User: The target is a rubrerythrin diiron-binding domain-containing protein from the DPANN group.

Target sequence: MDLKEALKVALEMEQKGHKIYKDAAERTANPHVRETFNYLADQEIHHITEIEDYIASESPVQELKGDTQTQVQDFFTTTTQKFKEKTALAEDDVKAYETGMDLERKGYAFYKQQYEQATGEEAKKFFDFLMHQENAHYELLEKDYEYLSDTIGFFGKEEEHMFEGG

Starting minibinder: GNSEYSKEDLKKLLDKKIVEAMSPEIAEAEEAKRKKVIEVYVEIKFDENPNPTLEDLEDYAQMMHDIYAYRYNR

Predicted structure:
């Protein structure tokens, strides 16, 4: 796949992801879910803007603005601390997480393929960055889903152990 | 129904809807970039749906408007 076709596919994928996260954030009654999907919708805007700039200028922007893996992990930690009392996941929330994880997984595979096929250093750096962004977003969704699906989750099992200490 | 909407019909609708999401200054400054992005987006949508309805065109244009509004009104 040549670079121009890859950028077209990338634009469509990222626009679709943005709409999915934005719509899920607007529909949910769960404030933790809303925070996560608003965050991911913002991250997709960075990707869309950078892809559009690449399409328009035929070269990638020098500074890529998506959050690093560490910053995404910090977001998860902050959000779980902010919403200590979990609201149960609605069926629509579960579906949104599954859709998001599938979309991020497919995006990772696509960007990895483009990275491997790219012949220019700039294109390789661009796809390498996006590939790692997609992985970080997948991990966020997975951790969030696991945390929220288990109402005794990350903290309940440890708390239960403390009470069994005799 | 009538499905003879062209790429030019979508380009015009996209340009209108995107500009509505921008200040006049940004719309003028970014006109060349916007036209290149619209060309690419139209190709994507017509490859996916060669015979779009009016509702399809309106949905495509609304999605682009919402992305640009989100970008410039944050």
């Amino acid at each position: 796949m040549d670079l121009k076709e890859a950028l077209k596919v990338a634009l469509e994928m990222e626009q679709k992801g943005h709409k999915i996260y934005k719509d899920a954030a607007e529909r949910t009654a769960n404030p933790h879910v809303r925070e996560t999907f608003n965050y991911l919708a913002d991250q997709e805007i960075h990707h869309i803007t950078e892809i559009e700039d690449y399409i328009a200028s035929e070269s990638p922007v020098q500074e890529l603005k998506g959050d690093t893996q560490t910053q995404v992990q910090d977001f998860f930690t902050t959000t779980t601390q902010k919403f200590k009392e979990k609201t149960a996941l609605a069926e629509d929330d579960v579906k949104a997480y599954e859709t998001g994880m599938d979309l991020e997984r497919k995006g990772y595979a696509f960007y990895k393929q483009q990275y491997e096929q790219a012949t220019g250093e700039e294109a390789k750096k661009f796809f390498d960055f996006l590939m790692h962004q997609e992985n970080a977003h997948y991990e966020l969704l997975e951790k969030d889903y696991e945390y929220l699906s288990d109402t005794i989750g990350f903290f309940g099992k440890e708390e239960e152990h403390m009470f069994e200490g005799g | 129904g009538n499905s003879e909407y062209s790429k030019e019909d979508l380009k015009k609708l996209l340009d209108k809807k995107i500009v509505e999401a921008m200040s006049p200054e940004i719309a003028e400054a970014e006109e060349a970039k916007r036209k290149k992005v619209i060309e690419v987006y139209v190709e994507i949508k017509f490859d996916e749906n060669p015979n779009p309805t009016l509702e399809d065109l309106e949905d495509y244009a609304q999605m682009m408007h919402d992305i640009y509004a989100y970008r410039y009104n944050r």

Expert: Structures and outcomes here are computed rather than measured, with each effect drawn from a comparison of predicted interfaces.

User: What does the binder mutation Y68->L do?

Expert: Predicted binding is greatly reduced. Y68, on helix 3, hydrogen-bonds to target E52, and with leucine the binder has no reliable placement. Leucine lacks both the hydroxyl and the reach, which may explain the loss.

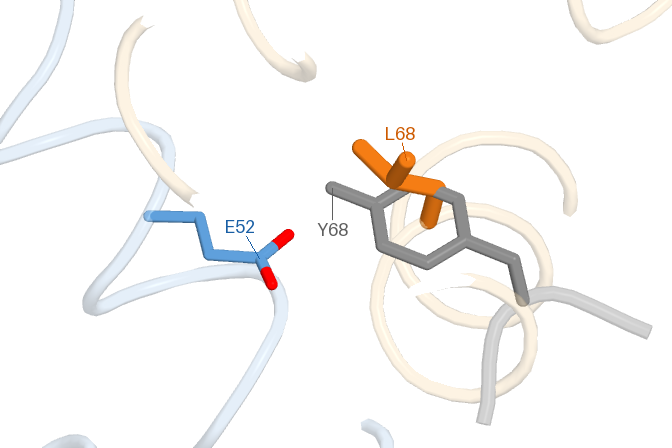
Y68->L overlaid on the earlier pose near target E52, with the old side chain gray, the new one orange and target residues blue. Only one of the repeated predictions is pictured each time, with dashes for its possible hydrogen bonds; the text counts only contacts that most of the models share.

User: What about V37->Q, on helix 2?

Expert: It scores far below the baseline. Valine rests against target E52, whereas the glutamine variant docks nowhere convincingly. A longer, polar side chain probably suits this spot poorly.

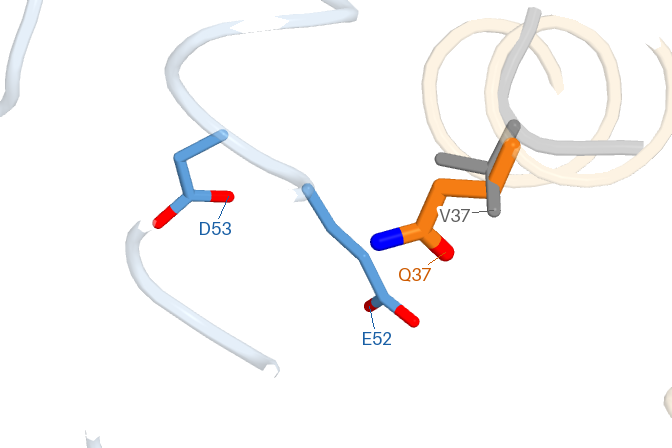
V37->Q on the earlier pose, with target E52 and D53.

User: And Y41->K, one turn along?

Expert: This is predicted to be very damaging. The tyrosine lies against target Q15, and with lysine the binding mode becomes uncertain. A flexible, charged chain may be a poor substitute for the ring's packing surface.

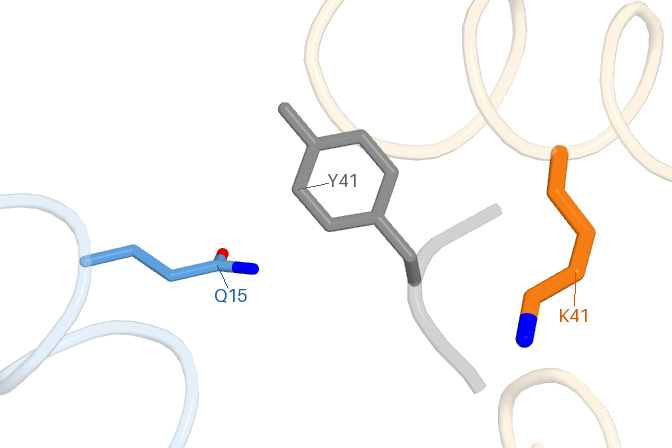
Y41->K on the earlier pose, beside target Q15.

User: How does E30->Q/L57->M fare?

Expert: Predicted binding is improved, making this the new baseline. Neither position, on helices 2 and 3 respectively, touches the target steadily before or after. Binder Y41, however, gains packing against target L11 and a hydrogen bond to target E52. The benefit may be indirect, and neither mutation can be credited alone.

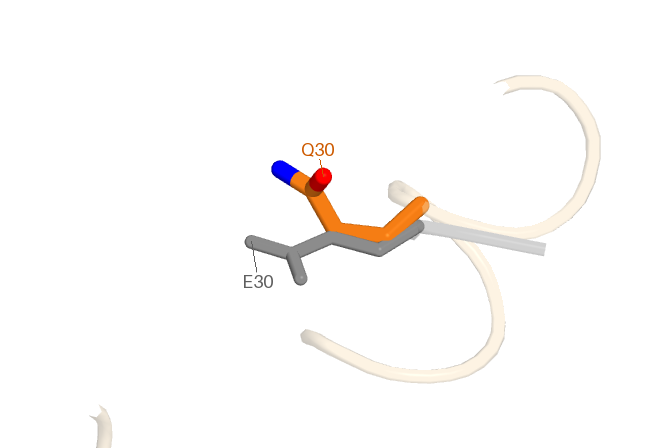
E30->Q, with no target residue near enough to draw.

User: What happens with V37->I?

Expert: It comes out ahead in the prediction and is carried forward. Isoleucine keeps the contact with target E52 and also reaches target I55, plausibly through its extra carbon. Elsewhere, binder Y60 now meets target Q15 while Y41 leaves it, and binder I67 gains target H18.

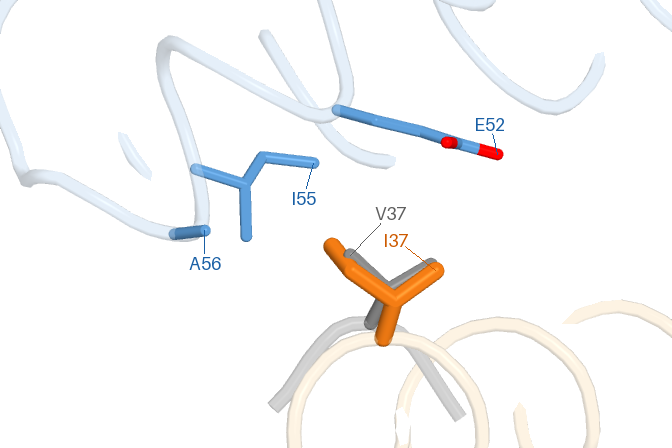
V37->I with target E52, I55 and A56.

User: And I44->R/M63->V?

Expert: The variant is a much poorer predicted binder. In the baseline, I44 on helix 2 sits against target K8, L11 and E12, and M63 on helix 3 against target Q15. No dependable complex remains. Arginine may be unwelcome beside a leucine and a lysine, though the shorter valine could also contribute.

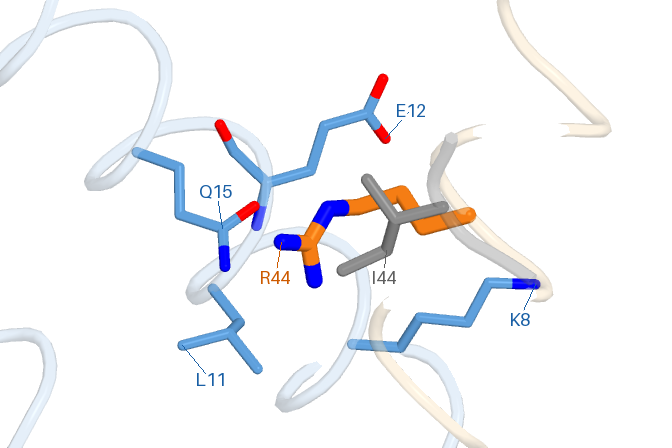
I44->R on the earlier pose, with target K8, L11, E12 and Q15.

User: What comes of K33->H/V40->W/I44->E/R71->T?

Expert: This step falls far behind in the prediction, with no settled docking. It removes salt bridges from binder K33 to target D53 and from binder R71 to target E52, plus R71's hydrogen bond to target T49. It also puts a bulky ring where V40 meets target K8 and I55, and an acid near target E12. Any of these could be responsible.

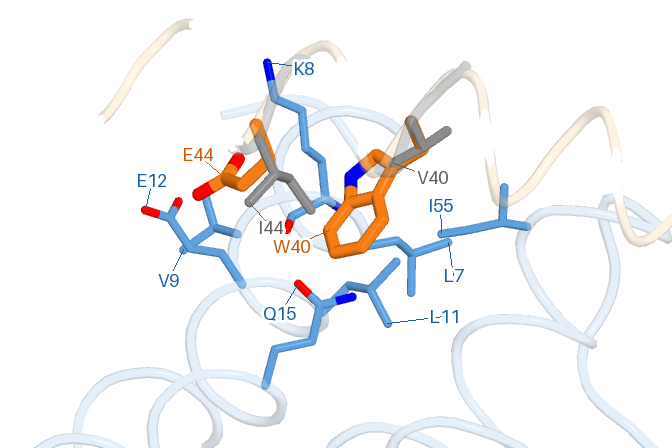
V40->W/I44->E on the earlier pose, with target K8, L11, E12 and I55 among the residues drawn.

User: How about I37->V/I44->L/Y68->W/R71->L?

Expert: Predicted binding is sharply reduced, and the binder's position is unresolved. The helix 2 mutations are conservative, but those on helix 3 replace both Y68 and R71, polar partners of target E52. That seems the likelier cause, especially as Y68 is sensitive on its own.

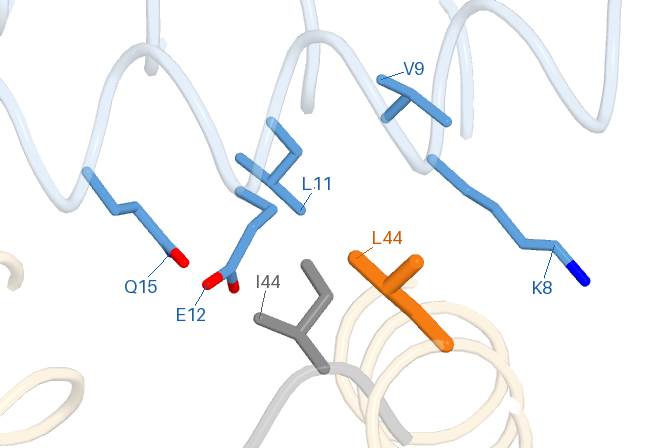
I44->L with target K8, V9, L11, E12 and Q15.

User: What does K36->L do?

Expert: Predicted binding is essentially unchanged, and the baseline keeps lysine. K36, on helix 2, touches target A56, hydrogen-bonds to its backbone and forms a salt bridge with target E58. Leucine retains only the packing, while binder Y41 regains target Q15. The lysine's polar contacts apparently add little, perhaps because water competes for them.

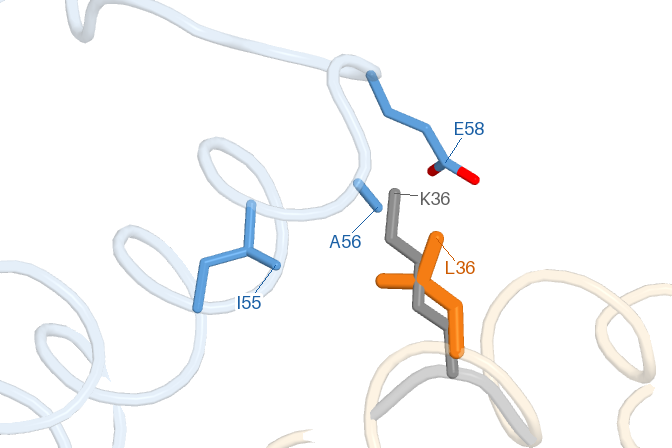
K36->L with target I55, A56 and E58.

User: And I26->E/K33->R/Y41->I/I67->F?

Expert: It scores far below the baseline and yields no trustworthy arrangement. I26 has no lasting target contact, and arginine preserves the charge that pairs K33 with target D53. Isoleucine cannot make Y41's hydrogen bond to target E52, and phenylalanine may crowd the place where I67 meets target H18 and I45. These effects cannot be separated.

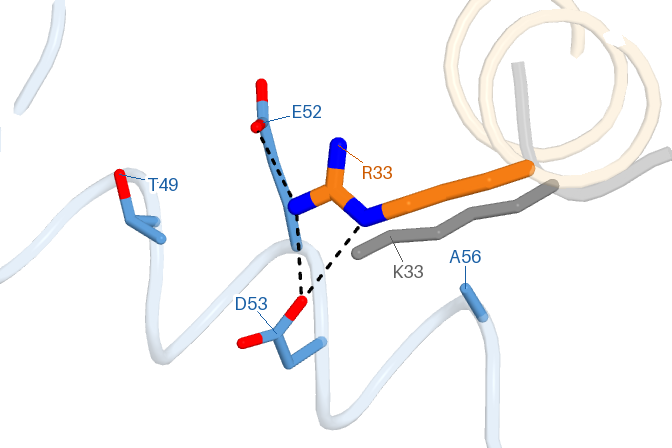
K33->R with target T49, E52, D53 and A56.

User: What about Y72->L, on helix 3?

Expert: The mutation is predicted to be highly damaging. Neither side chain contacts the target consistently, and the only change elsewhere is that binder Y41 picks up target Q15. The contacts do not explain this result.

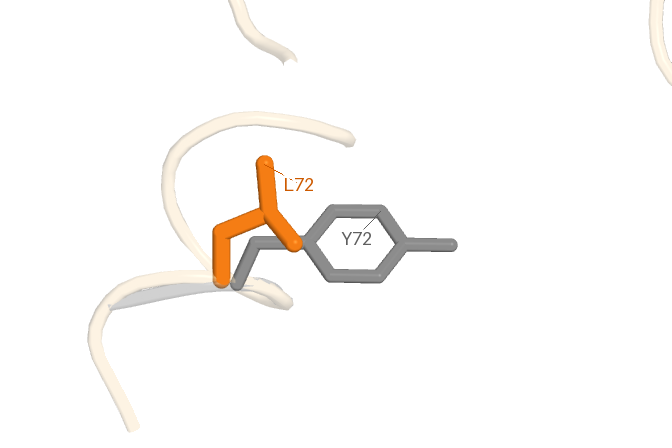
Y72->L, with no target residue within drawing range.

User: How does Y41->F/E43->D/E48->L/I67->A compare?

Expert: It comes out far behind, without a clear predicted binding mode. Y41 loses the hydroxyl that bonds to target E52, the acid bridging to target K8 is shortened, and alanine removes most of I67's surface against target H18 and I45. Any relief from removing binder E48's like charge near target E12 appears to be outweighed.

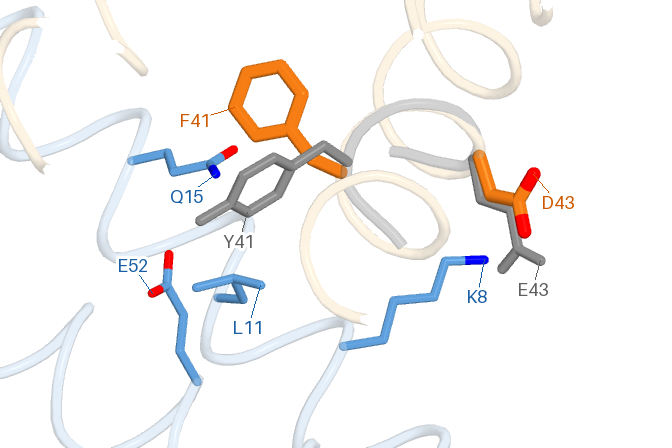
Y41->F/E43->D on the earlier pose, with target K8, L11, Q15 and E52.

User: And K36->F/I37->H/Y41->K/D66->Q?

Expert: This is a far poorer predicted binder, with no reliable fit to the target. Y41->K, damaging alone earlier, is a plausible cause, here replacing a ring that contacts target L11 and E52. Histidine may also disturb I37's packing against target E52 and I55. K36 has tolerated leucine, and D66 makes no steady contact.

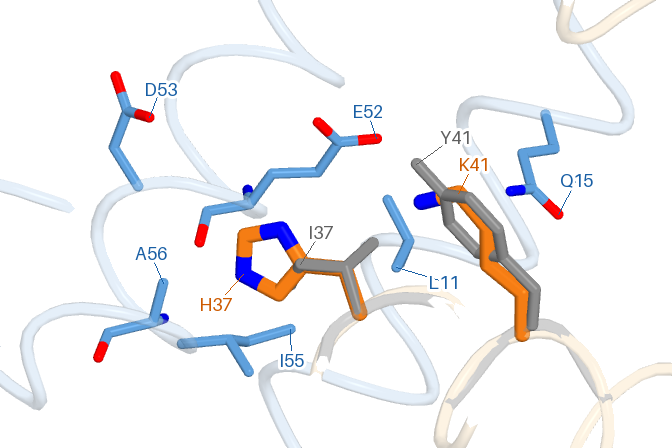
Y41->K/I37->H on the earlier pose, with target L11, Q15, E52, D53, I55 and A56.

User: What happens with D15->E/E31->A/I37->V/M64->S?

Expert: It scores above the baseline and replaces it. Binder positions 15, on helix 1, and 31, on helix 2, have no regular target contact either way. Valine keeps target E52 but gives up I55, and serine drops M64's glancing contacts with target Q15 and E52. Binder E48 also no longer lies close to target E12, which may ease repulsion. Since isoleucine outscores valine when changed alone, the gain probably involves the other mutations.

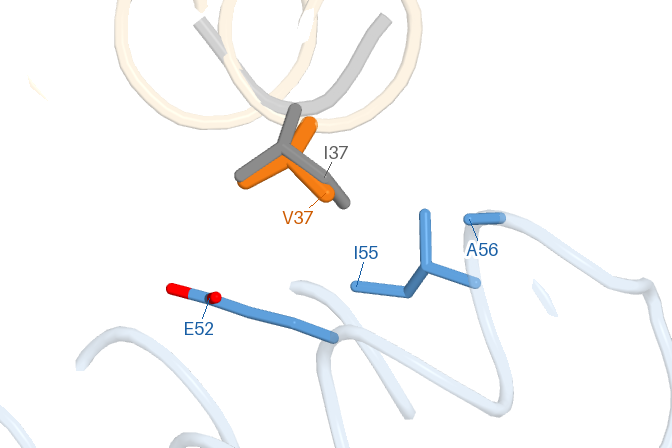
I37->V with target E52, I55 and A56.

User: How about V37->T/D47->N?

Expert: Predicted binding is heavily reduced, and the docking becomes uncertain. Both helix 2 mutations preserve shape but alter chemistry. Threonine adds a hydroxyl where valine leans on target E52, and asparagine removes the charge behind D47's salt bridge to target K8. Either or both could matter.

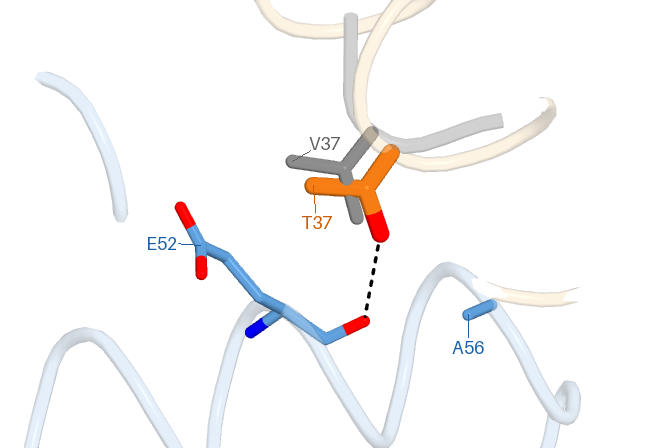
V37->T with target E52 and A56.

User: And Y41->L?

Expert: It is predicted to be tolerated, scoring about level, so the baseline stays. Tyrosine contacts target L11 and hydrogen-bonds to target E52, while leucine only grazes those two and Q15. Binder R71 trades its hydrogen bond to target T49 for a salt bridge with D53, and binder I67 and Y68 lose packing against target H18 and E52, respectively. Y41's hydrogen bond thus seems dispensable here.

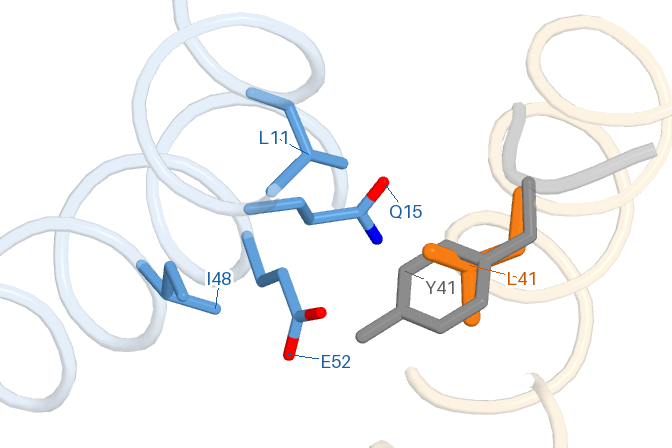
Y41->L with target L11, Q15, I48 and E52.

User: Which design is best overall?

Expert: The one carrying D15->E/E30->Q/E31->A/L57->M/M64->S, a far better predicted binder than the start, with a confidently modelled interface. Position 37 is back to valine, and none of the retained mutations contacts the target steadily, suggesting that they act indirectly.

Final sequence: GNSEYSKEDLKKLLEKKIVEAMSPEIAEAQAAKRKKVIEVYVEIKFDENPNPTLEDMEDYAQMSHDIYAYRYNR

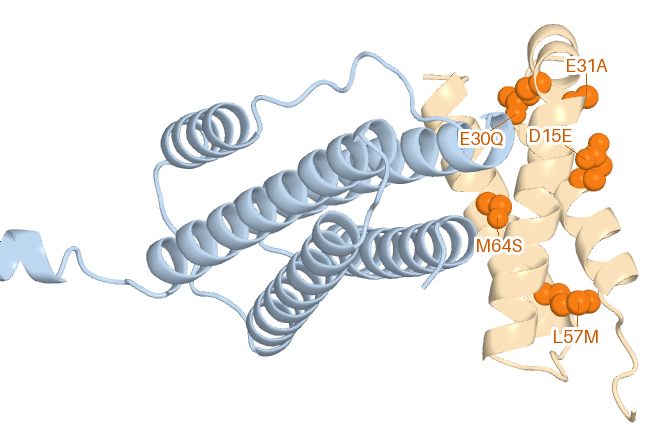
The final complex, with the target pale blue, the binder pale orange and side chains that differ from the start as orange spheres.

User: What does this target want from a binder?

Expert: The predictions favor nonpolar packing from helix 2: valine or isoleucine at 37 against target E52, and tyrosine or leucine at 41 near target L11. On helix 3, they favor tyrosine at 68, hydrogen-bonded to target E52. Binder position 36 accepts lysine or leucine.

Other preferences are less certain because they rest on combined mutations. They point to aliphatic V40, I44 and I67 against target I55, L11 and I45, respectively, and M63 against target Q15. Complementary charges accompany these, with acidic E43 and D47 at target K8 and basic R71 at target E52.

The predictions argue against glutamine at 37, lysine at 41 and leucine at 68, and also against leucine at 72, even though that position has no steady target contact.